The target was an HTH gntR-type domain-containing protein from bacteria.

Target sequence: MKIVISANSSLAIYEQIVNQLKNAIFNHELCAGEALPSIRMLASDLEVSVITTKRAYEELEKEHLIRSVAGKGFYVCDANTDYLKEKQYRMLERKMTEILEECKKAGMEQEEILSMTEELLSDIE

Starting antibody Fv, with heavy (HC) and light (LC) chains each numbered sequentially: VH: DVQLQESGPSLVKPSQTLSLTCSVTGDSVTSDDWSWIRKFPGNRLEYMGYVAIGGSTIYNPSLKSRISITRDTSKNQYYLDLNSVTTEDTATYYCANNELSYWGQGTLVTVSA VL: DIVLTQSPATLSVTPGNSVSLSCRASQSVSTYLHWYQQKSHESPRLLIKAASTLVSGIPSRFSGSGSGTDFTLSINSVETEDFGMYFCQQNYDDVFTFGGGTKLEIK

Predicted structure:
């Protein structure tokens, strides 16, 4: 699993880590029961503060995507499939909203956005 | 128990480099992030920067051209170097962990001709 | 830089009364706002972390609340040992900032 920190992002570093780990879990790059790096190992590898990685893991734990096991570290939750699907749909909805807002800022009309979306969907196959 | 102790000169001349040492006991300097903070006359606190657990540094942009924070794992110490000081750098300097839950007692450094 | 504005600058209180200290951030810091006490000739002492979590060993008369941009430190039944400076601090981004402080003094 690769985490890339961008200085050009409007997101705080811990939010970038959270989002990338969420995507890895949703895309099954990280599977249920899989061990994550320790907070300190991740901080060292990413060259960020321990505060940053601790905060990222705390956010993921609040969302029930990972859990701590005393003496062993952090693991991807054996999550309810419906729960994971709901979280994934909400994340996709937020991303789509952001894209649509940018399209409107660029002056695109609704028909133009819909046409582009249909064309893009037909290409993804 | 984590304990932090600042050491270094109490008087530095303008244009010189202010160099301070923080000695850490009760924890390893490689097991956490370690920071420097200063308090000016008039009770204003300024976060100066830290050295991260992996060895990278983050500095307050107002100091970036003048500050260096380093560490020595064999001595269990970390250091502040502040170049080209002026009288405006007169302050009490503190070392602390980066969560700012453990602080040294502070050392007053006066910059004066 | 995220600016933290503390008010009032000075707060005079008779021991036994309760007080509230304000910290306002120039942009959201979520709950990553912390409160410190500093008495004369001492180092800062962490009182409240993450807006509302009381640090072990700190008296229960201290409490914190808020999120986003508006934060409050409350002291119920101020004691003579509580007089001194109070600072808020954010670590939401990598360059931490402090508020200008509130001096709590005896009336």

All structures and outcomes described here were computed with a structural model, so they are plausible predictions that no measurement has verified.

The first variant, HC p.Tyr50Phe, removed the hydroxyl from a ring that rested against target Ser49. It was a much poorer predicted binder than the starting design, which remained the baseline. No reliable pose emerged. The hydroxyl seemed to matter, although the original contacts did not show why.

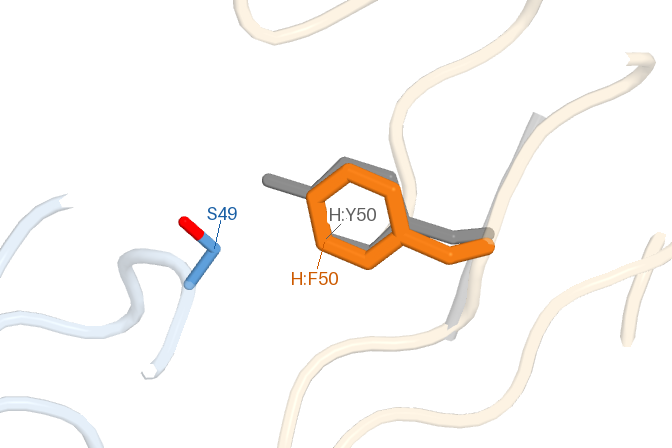
HC p.Tyr50Phe beside target Ser49, with the old side chain in gray, the new one in orange and the target in blue. These views use one predicted model apiece and draw its polar contacts as dashes; some don't hold up in repeat predictions, and the text doesn't count them.

HC p.Ile53Ser was paired with LC p.Tyr32Trp. The isoleucine had touched target Arg40, Ala43 and Val50, while the tyrosine lay against target Tyr14 and Arg55 and hydrogen-bonded to Glu59. A far poorer predicted binder resulted, with no trustworthy placement. Reduced nonpolar contact or loss of the tyrosine's bond could have been responsible.

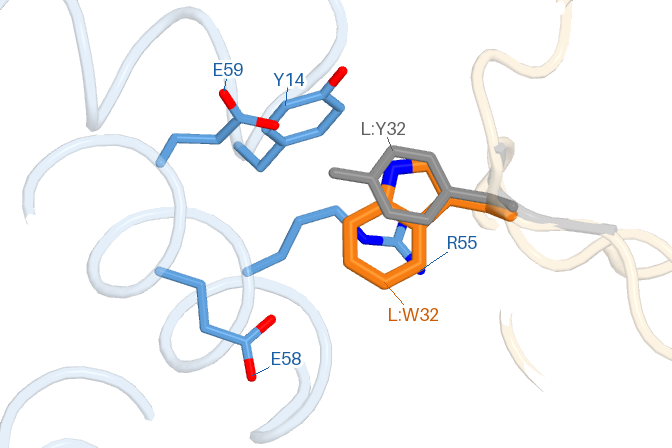
LC p.Tyr32Trp, overlaid on the earlier pose, with target Tyr14, Arg55, Glu58 and Glu59.

HC p.Ser31Leu replaced a serine that only grazed target Arg40. Predicted binding was essentially unchanged, and the baseline kept serine. The leucine hydrogen-bonded to that arginine through its backbone, suggesting that the larger side chain added little.

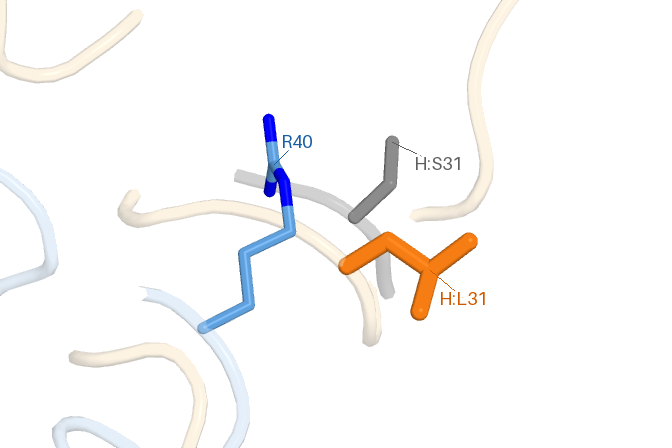
HC p.Ser31Leu near target Arg40.

LC p.Tyr32Phe and LC p.Tyr92Leu altered two tyrosines that both contacted target Tyr14 and hydrogen-bonded to target Glu59 and Glu15, respectively. Together they made a much poorer predicted binder, whose pose was uncertain. Neither new side chain could donate a hydrogen bond to glutamate, a plausible cost at either position.

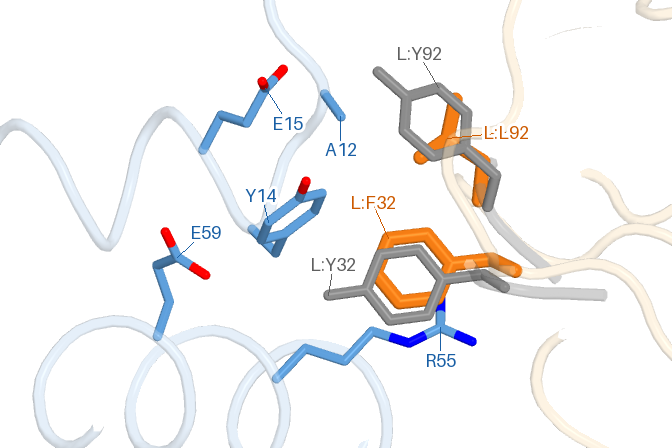
LC p.Tyr32Phe and LC p.Tyr92Leu with target Ala12, Tyr14, Glu15, Arg55 and Glu59.

Next came HC p.Ile53Leu, at the contact with target Arg40, Ala43 and Val50, and LC p.Asn91His, where asparagine hydrogen-bonded to target Arg55 through both backbone and side chain. This variant was a far poorer predicted binder and could not be placed reliably. Leucine's different branching or histidine's bulk may have spoiled the fit.

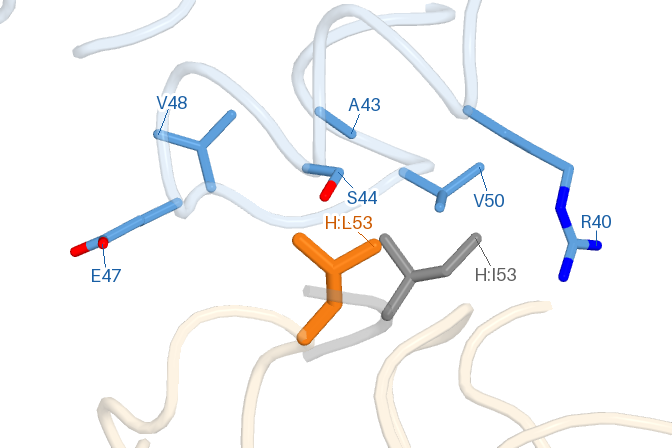
HC p.Ile53Leu among target Arg40, Ala43, Ser44, Glu47, Val48 and Val50.

HC p.Ile53Thr and LC p.Asn91Thr revisited the same contacts, around target Val50 and at target Arg55. The pair gave a much poorer predicted binder with no dependable pose. Threonine branches like isoleucine but is smaller and more polar, and it lacks asparagine's amide, so either change could have hurt.

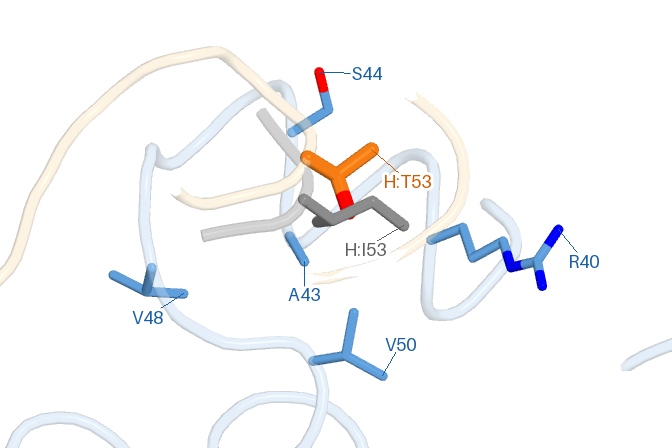
HC p.Ile53Thr with target Arg40, Ala43, Ser44, Val48 and Val50.

HC p.Ser56Arg replaced a serine hydrogen-bonded to the backbone of target Glu47, while LC p.Asn91Asp replaced the asparagine that engaged target Arg55. This was a better predicted binder, and both changes entered the baseline. HC Arg56 only brushed target Ile13 and Glu47, whereas LC Asp91 kept the backbone bond and formed a salt bridge with target Arg55. Adding a complementary charge while preserving asparagine's shape seemed the likelier benefit, although neither change was tested alone.

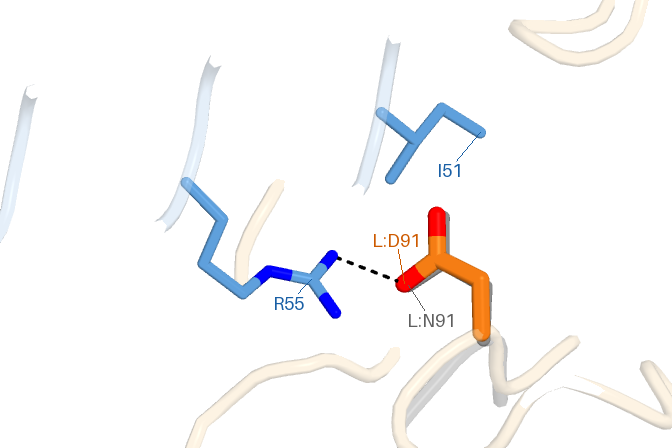
LC p.Asn91Asp beside target Ile51 and Arg55.

HC p.Arg56Ile then exchanged the new arginine, with its faint contacts to target Ile13 and Glu47, for a shorter nonpolar residue. The result was a poorer predicted binder, so arginine stayed. Isoleucine did settle against target Glu47, but a positive charge may have suited that acidic neighbour better.

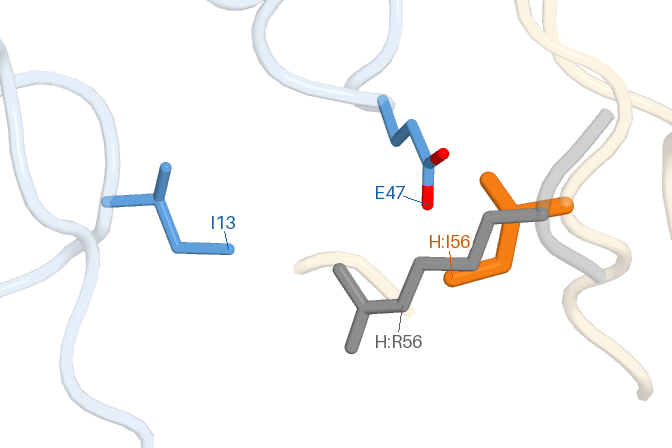
HC p.Arg56Ile near target Ile13 and Glu47.

HC p.Asp32Ile was combined with LC p.Asp91Trp. The former aspartate scarcely reached target Val50, while the latter held target Arg55 by a salt bridge and a backbone hydrogen bond. A much poorer predicted binder followed, without a credible pose. Replacing the salt bridge with a bulky neutral ring was the more obvious suspect, though the HC change may have contributed.

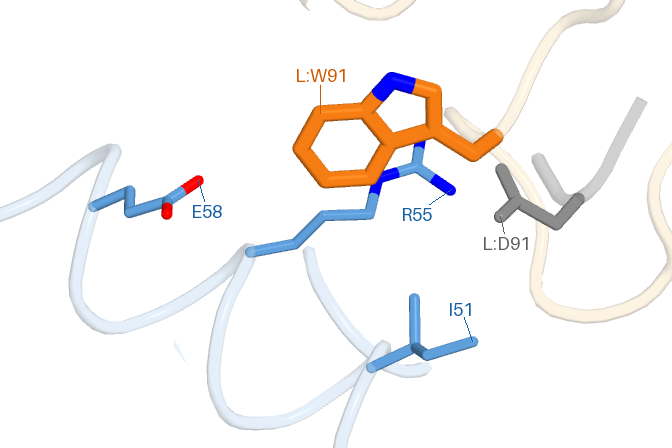
LC p.Asp91Trp with target Ile51, Arg55 and Glu58.

LC p.Asp94Glu added one methylene to an acidic side chain lying against target Ile13. It produced a far better predicted binder and became the baseline. The glutamate kept that contact, and the gains appeared beside it. The backbone of LC Tyr92 now hydrogen-bonded to target Arg55, while LC Asp93 met target Ala12 and hydrogen-bonded to the backbone of target Ile13. The extra length probably let the surrounding loop, CDR-L3, sit more favorably.

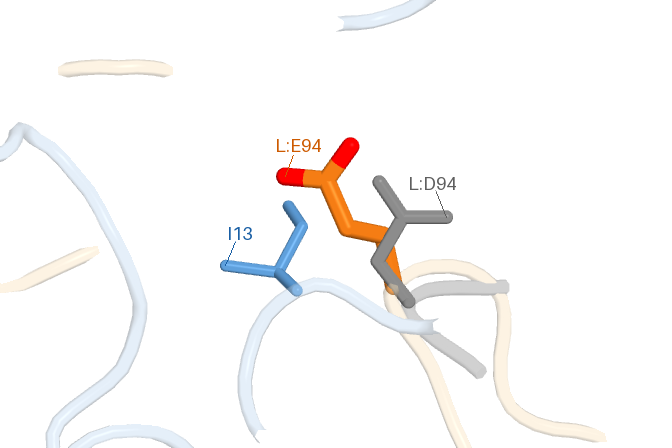
LC p.Asp94Glu beside target Ile13.

LC p.Phe96Lys put a flexible, charged side chain where a ring had leaned on target Ile51. The variant was a much poorer predicted binder, and its placement was unresolved. Lysine probably offered this hydrophobic spot a worse surface, along with a charge that was costly to bury.

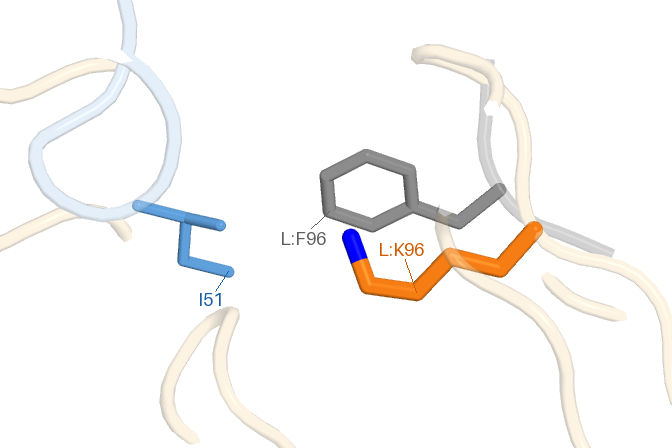
LC p.Phe96Lys beside target Ile51.

HC p.Asp32Tyr changed an aspartate that, in this baseline, skimmed target Arg40 and Val50. It yielded a poorer predicted binder. The tyrosine made only glancing contact with target Arg40. Such light contacts explained little, though the negative charge may have been useful near that arginine.

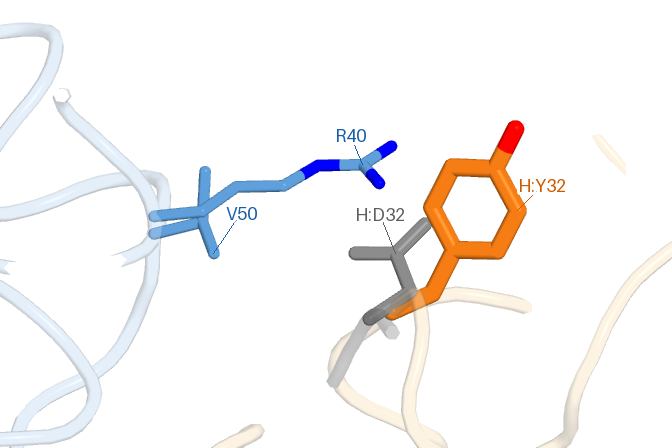
HC p.Asp32Tyr near target Arg40 and Val50.

LC p.Tyr32Asp removed the ring that contacted target Tyr14 and Arg55, along with its hydrogen bond to target Glu59. This made the design a far poorer predicted binder. The aspartate formed a salt bridge with target Arg55, but LC Asp91 lost both its bonds to that arginine, and LC Tyr92 lost its backbone bond. One new charge pair apparently could not replace the network that the tyrosine supported.

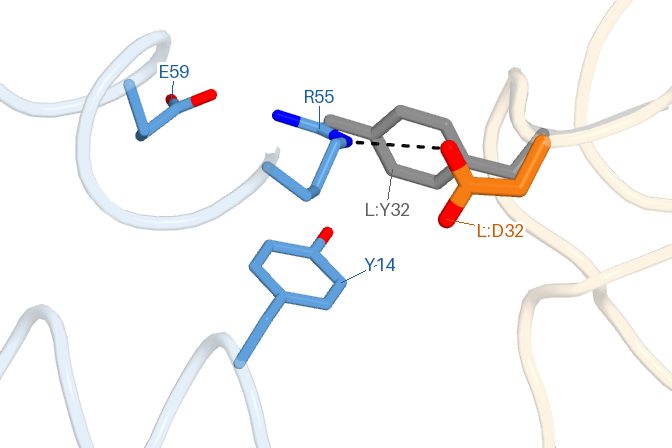
LC p.Tyr32Asp with target Tyr14, Arg55 and Glu59.

HC p.Ile53Glu accompanied LC p.Phe96Trp. The isoleucine by then touched target Arg40, Ala43, Ser44 and Val50, and the phenylalanine touched target Ile51. The combination was a much poorer predicted binder. Glutamate gained a salt bridge to target Arg40 but gave up Ala43 and Ser44, tryptophan added contact with target Ser49, and LC Tyr92 lost its backbone bond to target Arg55. Either change may have shifted the fit enough to outweigh the gains.

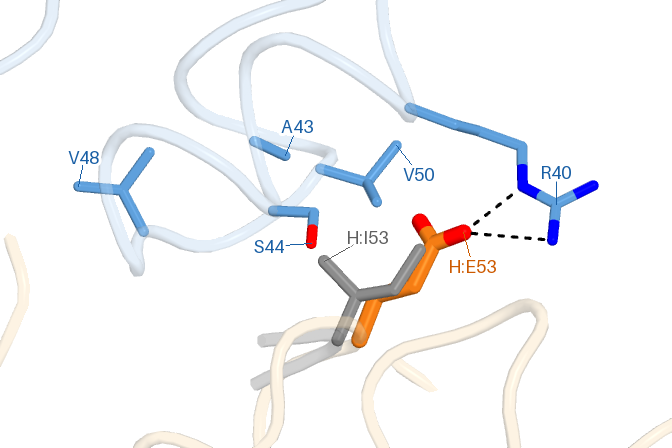
HC p.Ile53Glu among target Arg40, Ala43, Ser44, Val48 and Val50.

HC p.Asp33Gln was tried with HC p.Arg56Ile. The aspartate sat against target Ser49 and Val50 and hydrogen-bonded to the latter's backbone. In this baseline, the arginine lay along target Glu47 and bonded to its backbone. The outcome was a far poorer predicted binder with no reliable pose. Isoleucine alone had been unfavorable in an earlier baseline, and glutamine may have added harm by disturbing the bond to target Val50.

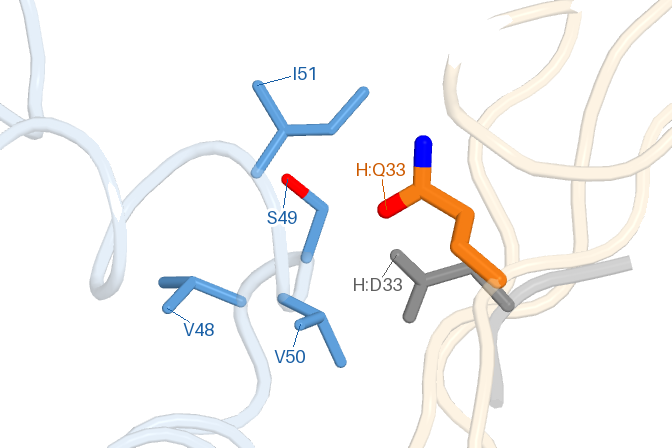
HC p.Asp33Gln, overlaid on the earlier pose, with target Val48, Ser49, Val50 and Ile51.

HC p.Gly54Lys introduced a long side chain where glycine had only just reached target Ser44 and Glu47. It proved a much poorer predicted binder. Lysine lay against target Glu47, while HC Arg56 lost both its packing and its hydrogen bond there. The lysine may have displaced its neighbour, or the loop may have needed glycine's backbone freedom.

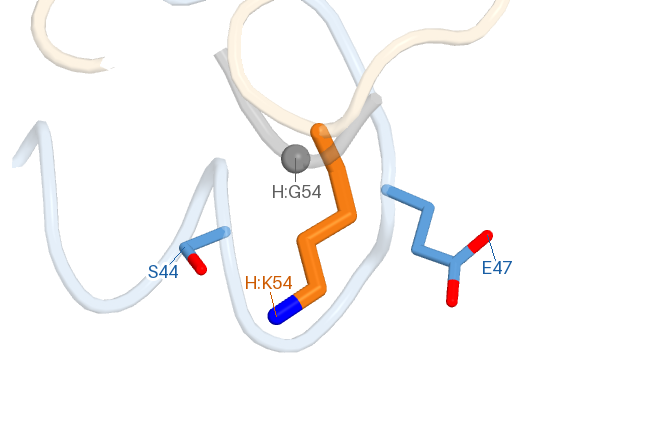
HC p.Gly54Lys near target Ser44 and Glu47.

LC p.Phe96Asp swapped the ring against target Ile51 for a short acidic side chain. The variant was a far poorer predicted binder and could not be positioned with confidence. Since both charges had fared badly here, the shared problem was probably the loss of hydrophobic contact.

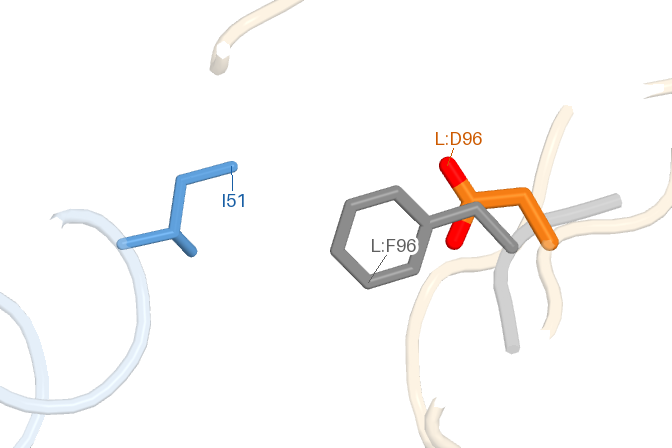
LC p.Phe96Asp, overlaid on the earlier pose, beside target Ile51.

The best design overall carried HC p.Ser56Arg, LC p.Asn91Asp and LC p.Asp94Glu. It was a far better predicted binder than the starting antibody, with a confidently modelled interface.

Final sequence: VH: DVQLQESGPSLVKPSQTLSLTCSVTGDSVTSDDWSWIRKFPGNRLEYMGYVAIGGRTIYNPSLKSRISITRDTSKNQYYLDLNSVTTEDTATYYCANNELSYWGQGTLVTVSA VL: DIVLTQSPATLSVTPGNSVSLSCRASQSVSTYLHWYQQKSHESPRLLIKAASTLVSGIPSRFSGSGSGTDFTLSINSVETEDFGMYFCQQDYDEVFTFGGGTKLEIK

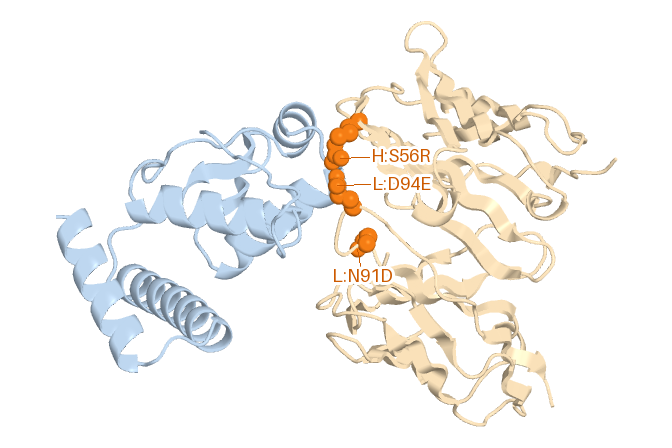
The final complex, with the target in pale blue, the binder in pale orange and side chains that differ from the start as orange spheres.

The predictions favored a binder that surrounded target Arg55 with LC Tyr32, a short acid at LC position 91 and the backbone of LC Tyr92. Those tyrosines also supplied rings for target Tyr14 and hydrogen bonds for target Glu59 and Glu15. Beside target Ile13, glutamate was preferred to aspartate at LC position 94, and target Ile51 appeared to want a hydrophobic partner such as LC Phe96.

On the HC, the favored arrangement kept Asp33 and Tyr50 against target Ser49, Ile53 on the patch around target Ala43 and Val50, and Gly54 leaving room for Arg56 at target Glu47. The case for HC Asp33, HC Ile53 and LC Tyr92 rested on paired changes. HC Asn98 and Glu99 contacted target Ile51, the glutamate also forming a salt bridge with target Lys54, but neither was varied.

The predictions argued against charge at LC position 96, removal of the interface tyrosines' hydroxyls, and any new salt bridge or contact that came at the expense of a neighbour's bonds.